The target is a thioredoxin family protein from Nevskia. Its site combines a stretch of strand, whose backbone is available for hydrogen bonding, with a helix bearing polar and aromatic side chains, and nearby loops.

Target sequence: MSETLNETFNEVIPEVDTAELKAMIADHRMPLLVEYMADHCVWCQRLEPVLAATMDKFSTRVQLVKIDVELHPDAKPTDTPRSIPTIALYRNGRLIMTKSGMMQPQQLESFLKHWLDPANEGLN

Starting design, a 65-residue minibinder: PKSLAERMYDFFKEDLEMLTPEQREIVESLIEALAKKGIDTSDPEYTLEAFRIVNRVVDYFLAQQ

Computed backbone of the complex, before any changes:
């Protein structure tokens, strides 16, 4: 039942607005990976299939959404790099780590394995 | 249990392989300095900030390639 919703997103990352993003960050039930992007961003367009494919391995451990920072200029945290694409992992309402620029699949996989593992950081 | 330096080397292994030798030396020196600062490296807030500092430098160097 629940996997039906996730199966359709292997190629498509759900896009949210600022209010939806804030609500998802505040919802501590599951870690949240956010792509900060813009529609015209070529590197974002190239990164998004990599993100979607990687989520096949992590979809039960983290949610993935994207937000257009040109449509929502206040969505990006002030202490993150201004460049796009930027991915950001939130756990329990807290920004844990970001990574900016194009990423190879193995870099993204290493990022998620590390920051989703409670034993590595001990943060709630 | 792994030290903070070992944990950072493990995490940044792929990034370090993509850096030039000069950039790699800088990042490795930063890792060693953050792990040797005489601050309680068992503090999870310190360890998180150490990872963030190194990550920003790595992202900066990779963006220049």
């Amino acid at each position: 039942m629940s996997e039906t919703l996730n199966e359709t997103f292997n190629e498509v990352i759900p896009e949210v607005d600022t209010a939806e993003l804030k609500a998802m960050i505040a919802d501590h039930r599951m870690p949240l990976l956010v792509e900060y992007m813009a529609d015209h961003c070529v590197w974002c367009q190239r990164l998004e299939p990599v993100l979607a494919a990687t989520m096949d391995k992590f979809s039960t451990r983290v949610q993935l959404v994207k937000i257009d920072v040109e449509l929502h200029p206040d969505a990006k945290p002030t202490d993150t790099p201004r460049s796009i694409p930027t991915i950001a992992l939130y756990r329990n309402g807290r920004l844990i780590m970001t990574k900016s620029g194009m990423m190879q699949p193995q870099q993204l996989e290493s990022f998620l394995k590390h920051w989703l593992d409670p034993a590595n950081e001990g943060l709630n | 249990p792994k030290s903070l330096a070992e944990r950072m080397y493990d995490f940044f292994k792929e990034d370090l392989e993509m850096l030039t030798p000069e950039q790699r030396e800088i990042v490795e020196s930063l890792i060693e300095a953050l792990a040797k600062k005489g601050i309680d490296t068992s503090d999870p807030e310190y360890t998180l900030e150490a990872f963030r500092i190194v990550n920003r430098v790595v992202d900066y160097f990779l963006a220049q390639q």

The binder uses helices 1 and 3 to meet the target. Helix 1 mainly faces the target's helical residues between Q106 and W115, while helix 3 follows the target strand from R94 to S100 and also reaches H114 and W115. All structures and binding effects here are computational predictions, with no experimental measurements behind them. Each mutant is made from, and compared with, the current lead, meaning the best design up to that point.

F11L, in binder helix 1, is expected to be a stronger binder than the starting design. The phenylalanine lies against target F111, H114 and W115, whereas leucine touches H114 and W115 alone. Leucine keeps the position hydrophobic, but the contacts do not explain the gain. This mutant becomes the current lead.

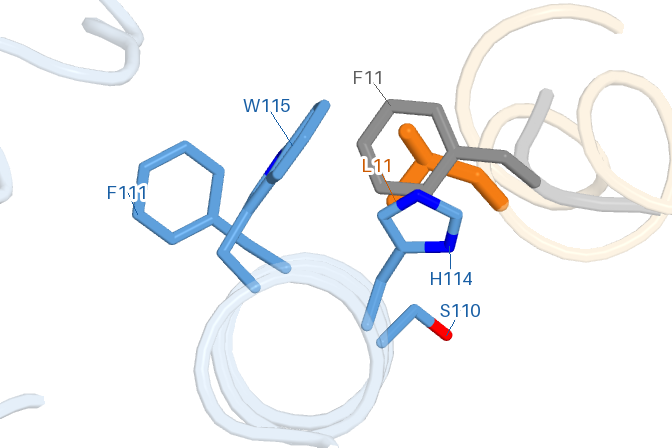
F11L beside target S110, F111, H114 and W115, with the old side chain in gray, the new one in orange and target residues in blue. These views use one predicted model apiece and draw its polar contacts as dashes; the text follows the consensus of the predictions, so the two can differ.

D59T, in helix 3, comes out behind in the prediction. Aspartate forms a salt bridge with target K99 and a hydrogen bond to the S100 backbone, while threonine only grazes S100. Binder E14 gains a hydrogen bond to target Q106, apparently too little to offset losing the carboxylate. D59 stays.

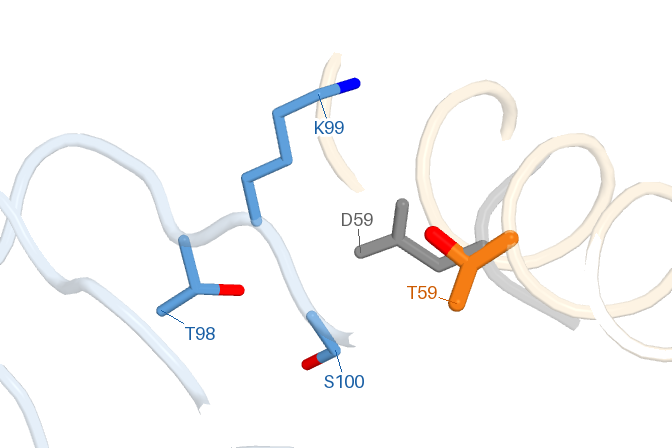
D59T with target T98, K99 and S100.

T47A, also in helix 3, is predicted to be helpful and is carried forward. Neither side chain has a lasting contact with the target, so the interface offers no direct explanation. Alanine generally suits a helix better than beta-branched threonine and may steady the binder itself.

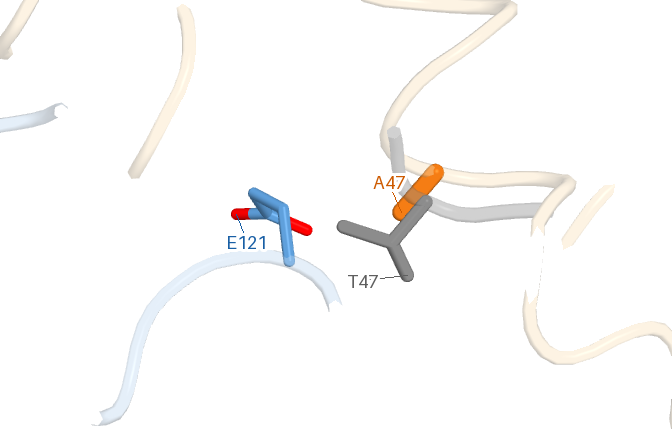
T47A near target E121.

D59P is strongly disfavored by the calculation and is discarded. Aspartate's links to target K99 and the S100 backbone give way to a complex that cannot be modelled with confidence. Proline has neither the charge nor a backbone NH, so it may distort helix 3 as well as remove the salt bridge.

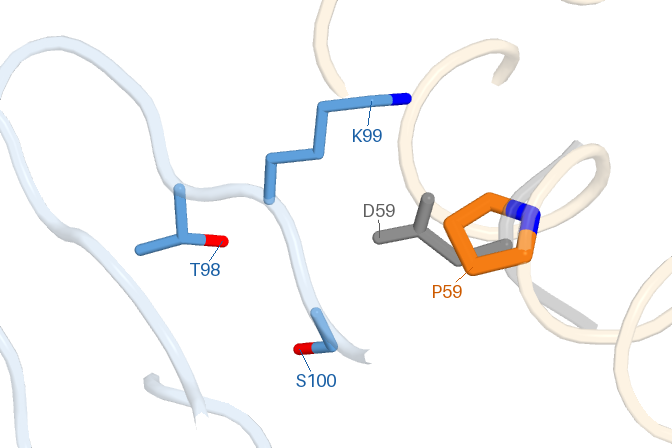
D59P laid onto the earlier design's pose, with target T98, K99 and S100.

E14K, in helix 1, is expected to be a much weaker binder. In the current lead, glutamate rests against target Q106 and hydrogen bonds to S110; with lysine, the binder's placement becomes uncertain. Neither partner is charged, so no broken salt bridge accounts for this, although a positive charge may be unwelcome on a helix that also approaches target K99. The replacement is dropped.

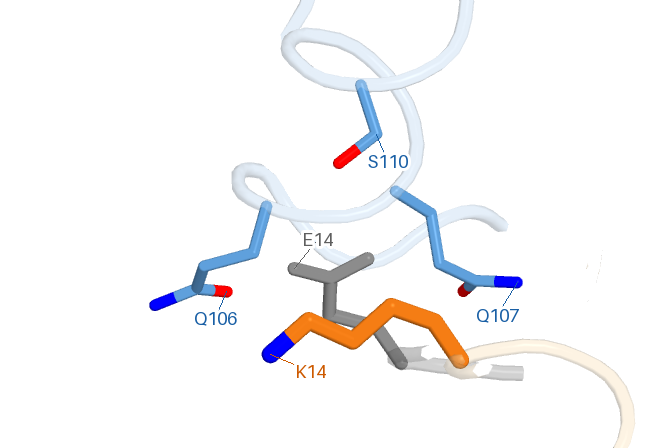
E14K with target Q106, Q107 and S110.

F51H, in helix 3, is predicted to be harmful, and F51 remains. Both rings sit against target H114 and W115, and histidine adds a hydrogen bond to H114. The likely lesson is that a larger, less polar ring is worth more on this aromatic surface than the added bond.

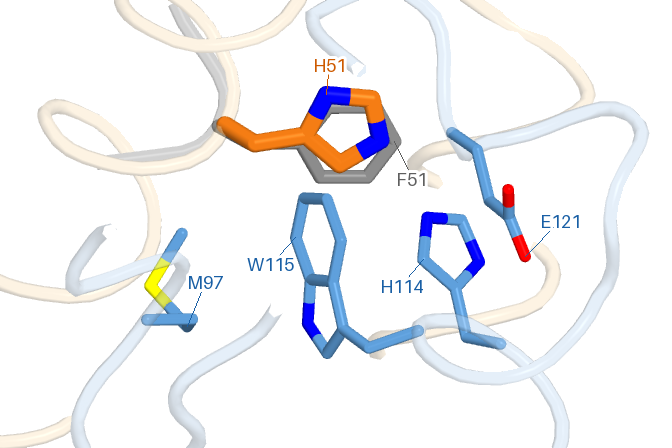
F51H among target M97, H114, W115 and E121.

R52W, in helix 3, comes out far behind in the prediction and is not kept. Arginine hydrogen bonds to the backbone of target L95 and I96 and lies against M97, despite the nearby positive charge of target R94. The mutant has no reliable bound arrangement, plausibly because a rigid indole cannot reproduce those backbone bonds.

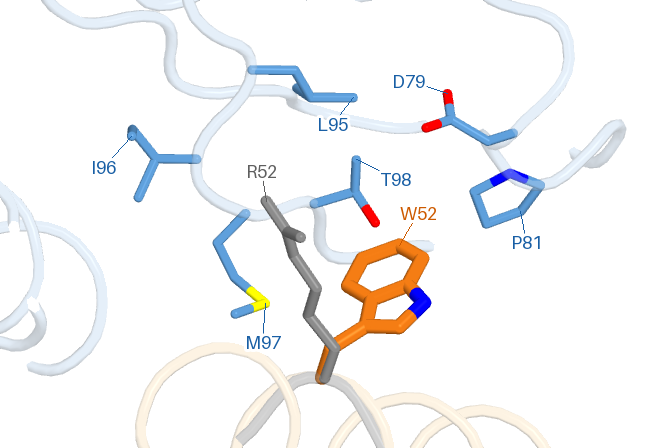
R52W superimposed on the earlier design's pose, with target D79, P81 and L95 to T98.

R52Y is also strongly disfavored by the calculation. Tyrosine offers a hydroxyl in place of the guanidinium group, yet the binder no longer settles convincingly on the target. A lone donor on a stiff ring seems a poor substitute for arginine's bonds to the target strand, and R52 is retained.

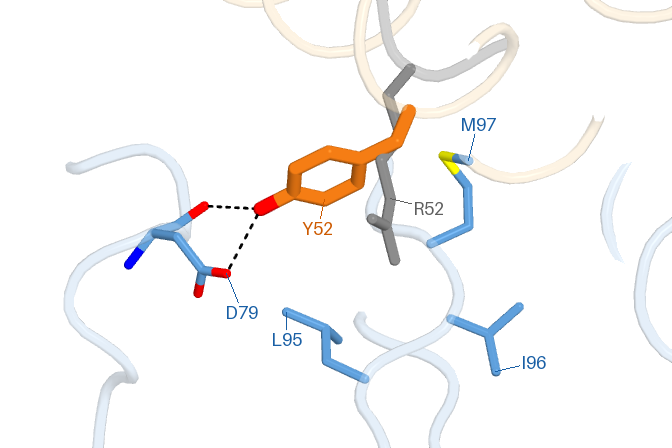
R52Y with target D79, L95, I96 and M97.

R52I is predicted to be very harmful, leaving the current lead unchanged. Isoleucine could in principle suit target M97, but its side chain cannot hydrogen bond to L95 or I96, and the modelled complex is again unreliable. Since a compact residue fares as poorly as the aromatics, the loss of arginine's reach and donors is a likelier common cause than crowding.

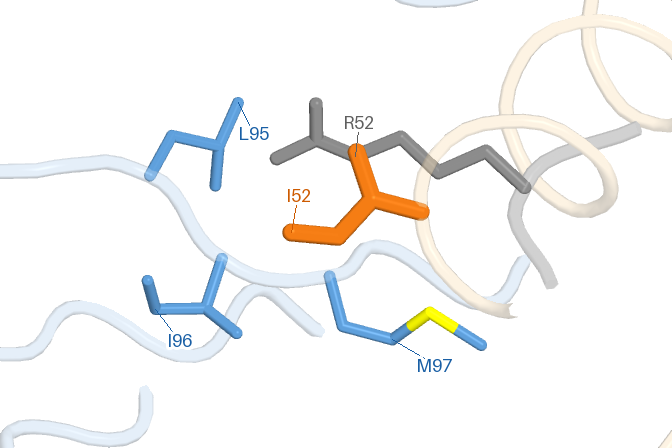
R52I with target L95, I96 and M97.

E14Y comes out ahead in the prediction and joins F11L/T47A in the current lead. Tyrosine gives up the hydrogen bond to target S110 but stays against Q106. New packing appears elsewhere: binder D15 with target Q107, binder M18 with target Q104, and binder L48 with target I96. The ring may help seat the binder more closely, and a negative charge appears unnecessary here.

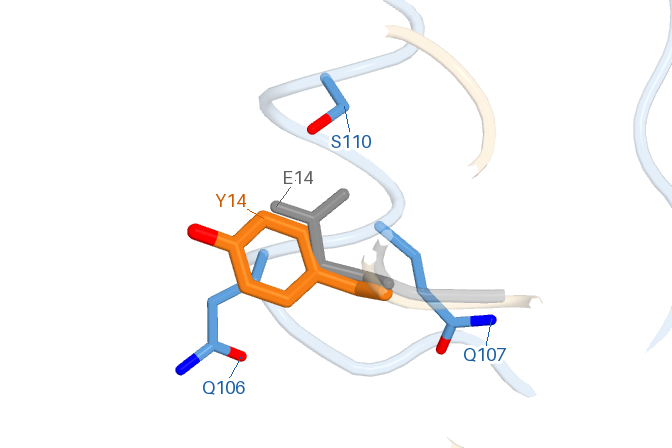
E14Y beside target Q106, Q107 and S110.

D15K, in helix 1, is expected to be a far weaker binder and is rejected. Aspartate makes a salt bridge with target K99 and both touches and hydrogen bonds to Q107. No dependable complex emerges with lysine, probably because an attraction to K99 has become a repulsion.

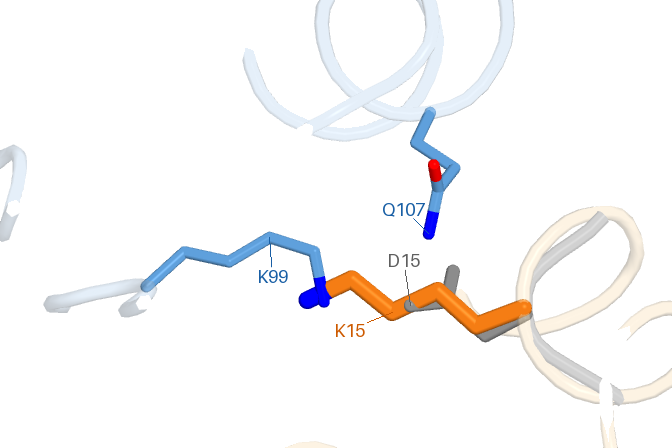
D15K overlaid on the earlier design's pose, with target K99 and Q107.

M18L, in helix 1, is predicted to be harmless but brings no clear gain, so M18 stays. Methionine contacts target Q104 and Q107, while leucine reaches only Q104. The contact between this side chain and Q107 therefore seems to contribute little.

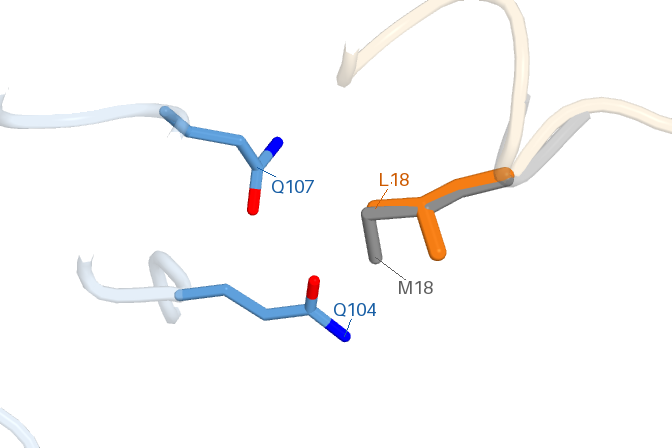
M18L with target Q104 and Q107.

D15S falls far behind in the prediction, and D15 is kept. Serine is too short and uncharged to copy aspartate's pairing with target K99 and Q107 closely, and the binding mode becomes uncertain. Taken with D15K, this suggests that avoiding repulsion is not enough and that the carboxylate itself matters.

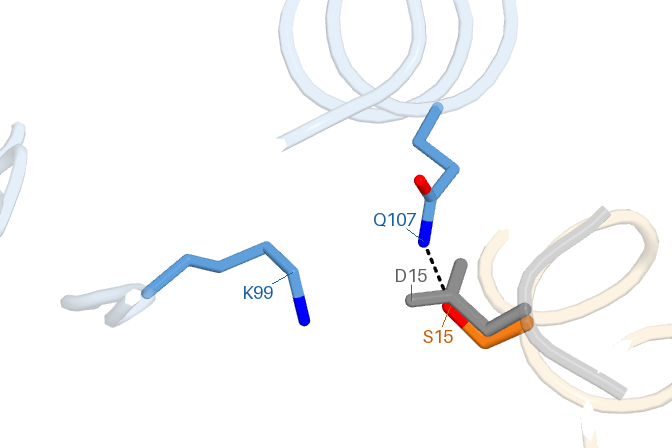
D15S with target K99 and Q107.

Y14W comes out about level in the prediction, so the current lead keeps tyrosine. Either ring rests on target Q106. Binder R7 gains a hydrogen bond to the backbone of target G122, and binder A47 meets target G122 and L123, while binder N55 loses its contact with target M97. These shifts yield no net advantage, suggesting that either aromatic serves.

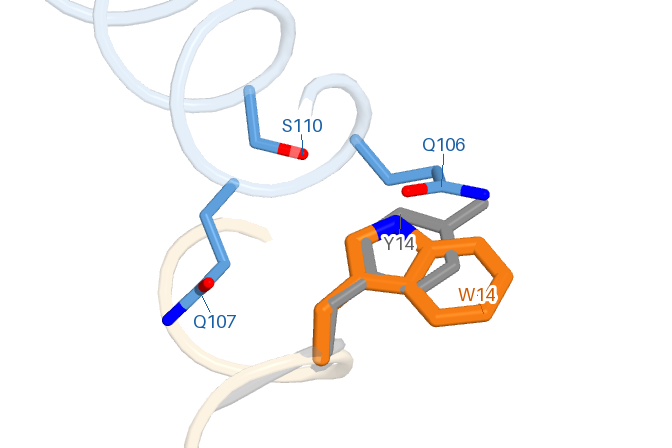
Y14W with target Q106, Q107 and S110.

Y14G is strongly disfavored by the calculation and is set aside. Without a side chain, position 14 loses its packing against target Q106 and merely brushes Q107. The contacts of binder M18 with target Q104 and binder L48 with target I96, which arrived with tyrosine, also vanish. Glycine probably both removes a supporting surface and loosens helix 1.

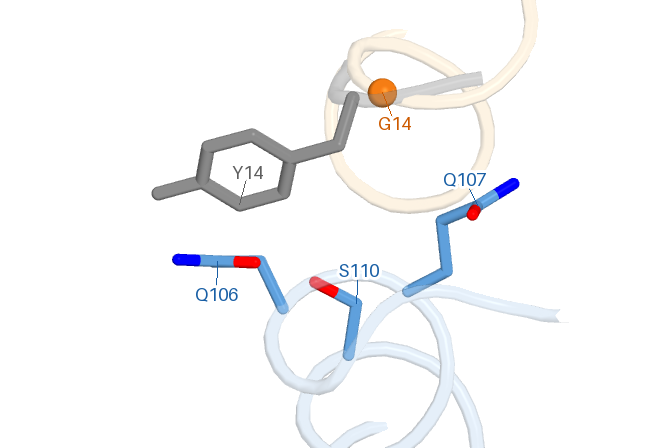
Y14G near target Q106, Q107 and S110.

D59W is predicted to be highly harmful and is not adopted. Aspartate fits against target K99 and S100 and bonds to both, whereas the tryptophan mutant cannot be placed with any assurance. A bulky neutral ring presumably matches neither the space nor the charge at this end of the strand.

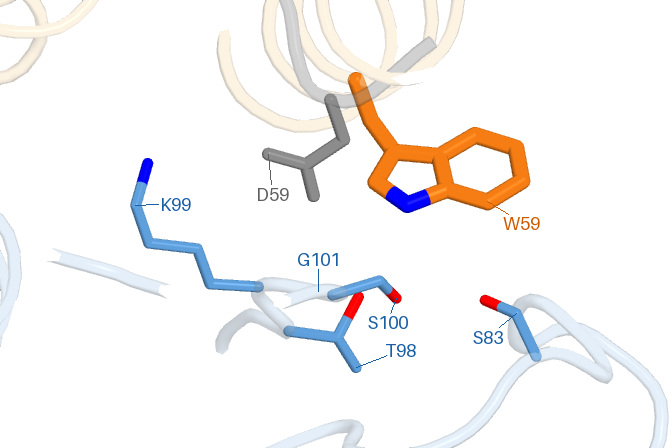
D59W with target S83 and T98 to G101.

E45L, in helix 3, is expected to be a weaker binder, so glutamate remains. Its salt bridge with target R94 is lost, and leucine finds no persistent partner. Binder L48 also leaves target I96. Binder R52 is no longer close to the like charge of R94, but any relief seems outweighed by the lost interactions.

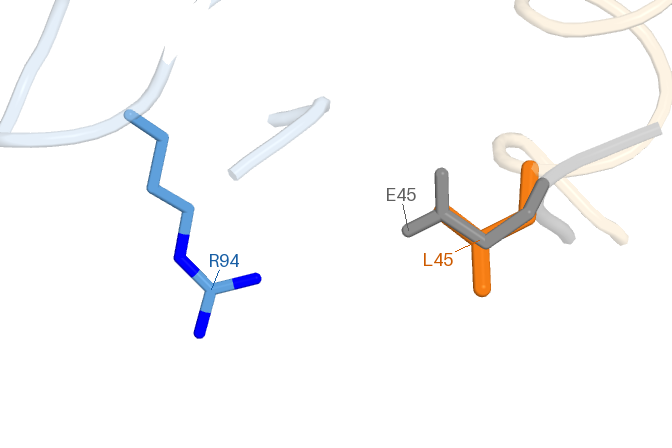
E45L with target R94.

D59N comes out far behind in the prediction and is discarded. Asparagine only skims target P81, T98, K99 and S100, without the salt bridge or backbone hydrogen bond. In helix 1, binder D15 loses its packing against target Q107, and binder M18 parts from target Q104 and Q107. Because asparagine nearly matches aspartate in shape, this points to negative charge as the requirement, consistent with the threonine, proline and tryptophan mutants.

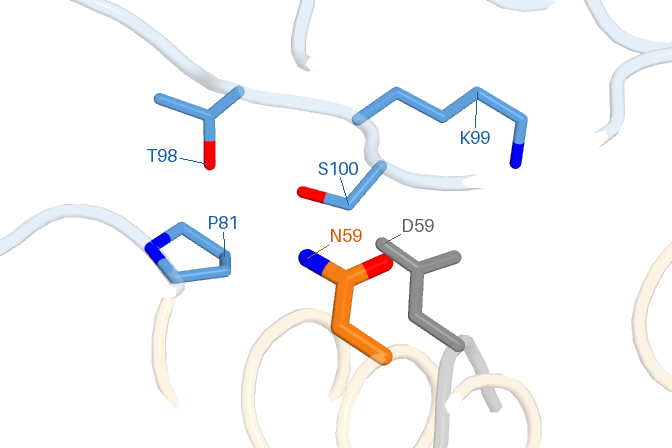
D59N with target P81, T98, K99 and S100.

L11Y is favored by the calculation and becomes the current lead. Leucine touches target H114 and W115; tyrosine also covers S110 and F111 and hydrogen bonds to W115. Binder A47 now meets target E121, although binder L48 and R52 lose their packing with target I96 and M97, respectively. Since leucine was preferred to phenylalanine, the hydroxyl may matter more than the ring alone, though that comparison was made before T47A and E14Y were present.

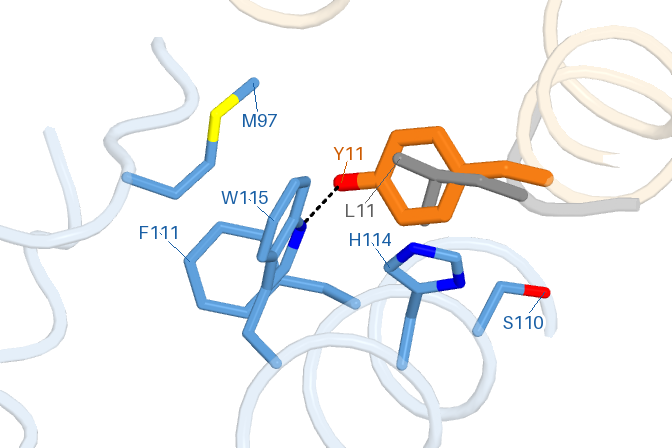
L11Y among target M97, S110, F111, H114 and W115.

The best design overall is F11Y/E14Y/T47A relative to the start. It is expected to be a much stronger binder than the starting design, and its interface is modelled with confidence.

Final sequence: PKSLAERMYDYFKYDLEMLTPEQREIVESLIEALAKKGIDTSDPEYALEAFRIVNRVVDYFLAQQ

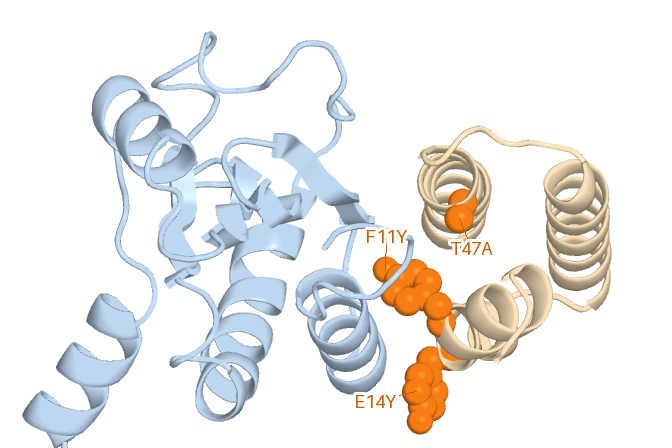
The final complex, with the target in pale blue, the binder in pale orange and side chains that differ from the start as orange spheres.

Along the target strand, the predictions favor specific polar partners. Binder positions 15 and 59 should be aspartates that pair with target K99 while hydrogen bonding to Q107 and the S100 backbone, respectively. Position 52 favors arginine, bonded to the backbone of target L95 and I96 even with R94 nearby. Glutamate at position 45 pairs with R94, and its replacement costs less than most changes at those other positions.

Against the target helix, the predictions favor ring surfaces: tyrosine at binder position 11 on the F111, H114 and W115 patch, phenylalanine at 51 on H114 and W115, and tyrosine or tryptophan at 14 on Q106. Alanine is preferred to threonine at 47, and 18 accepts methionine or leucine. Binder R7, L48 and N55 also contact the target, but their preferences are untested. The changes to avoid, by these calculations, are neutralizing the acids at 15, 45 or 59, placing lysine at 14 or 15, exchanging R52 for an aromatic or aliphatic residue, putting histidine at 51, and introducing glycine at 14 or proline at 59.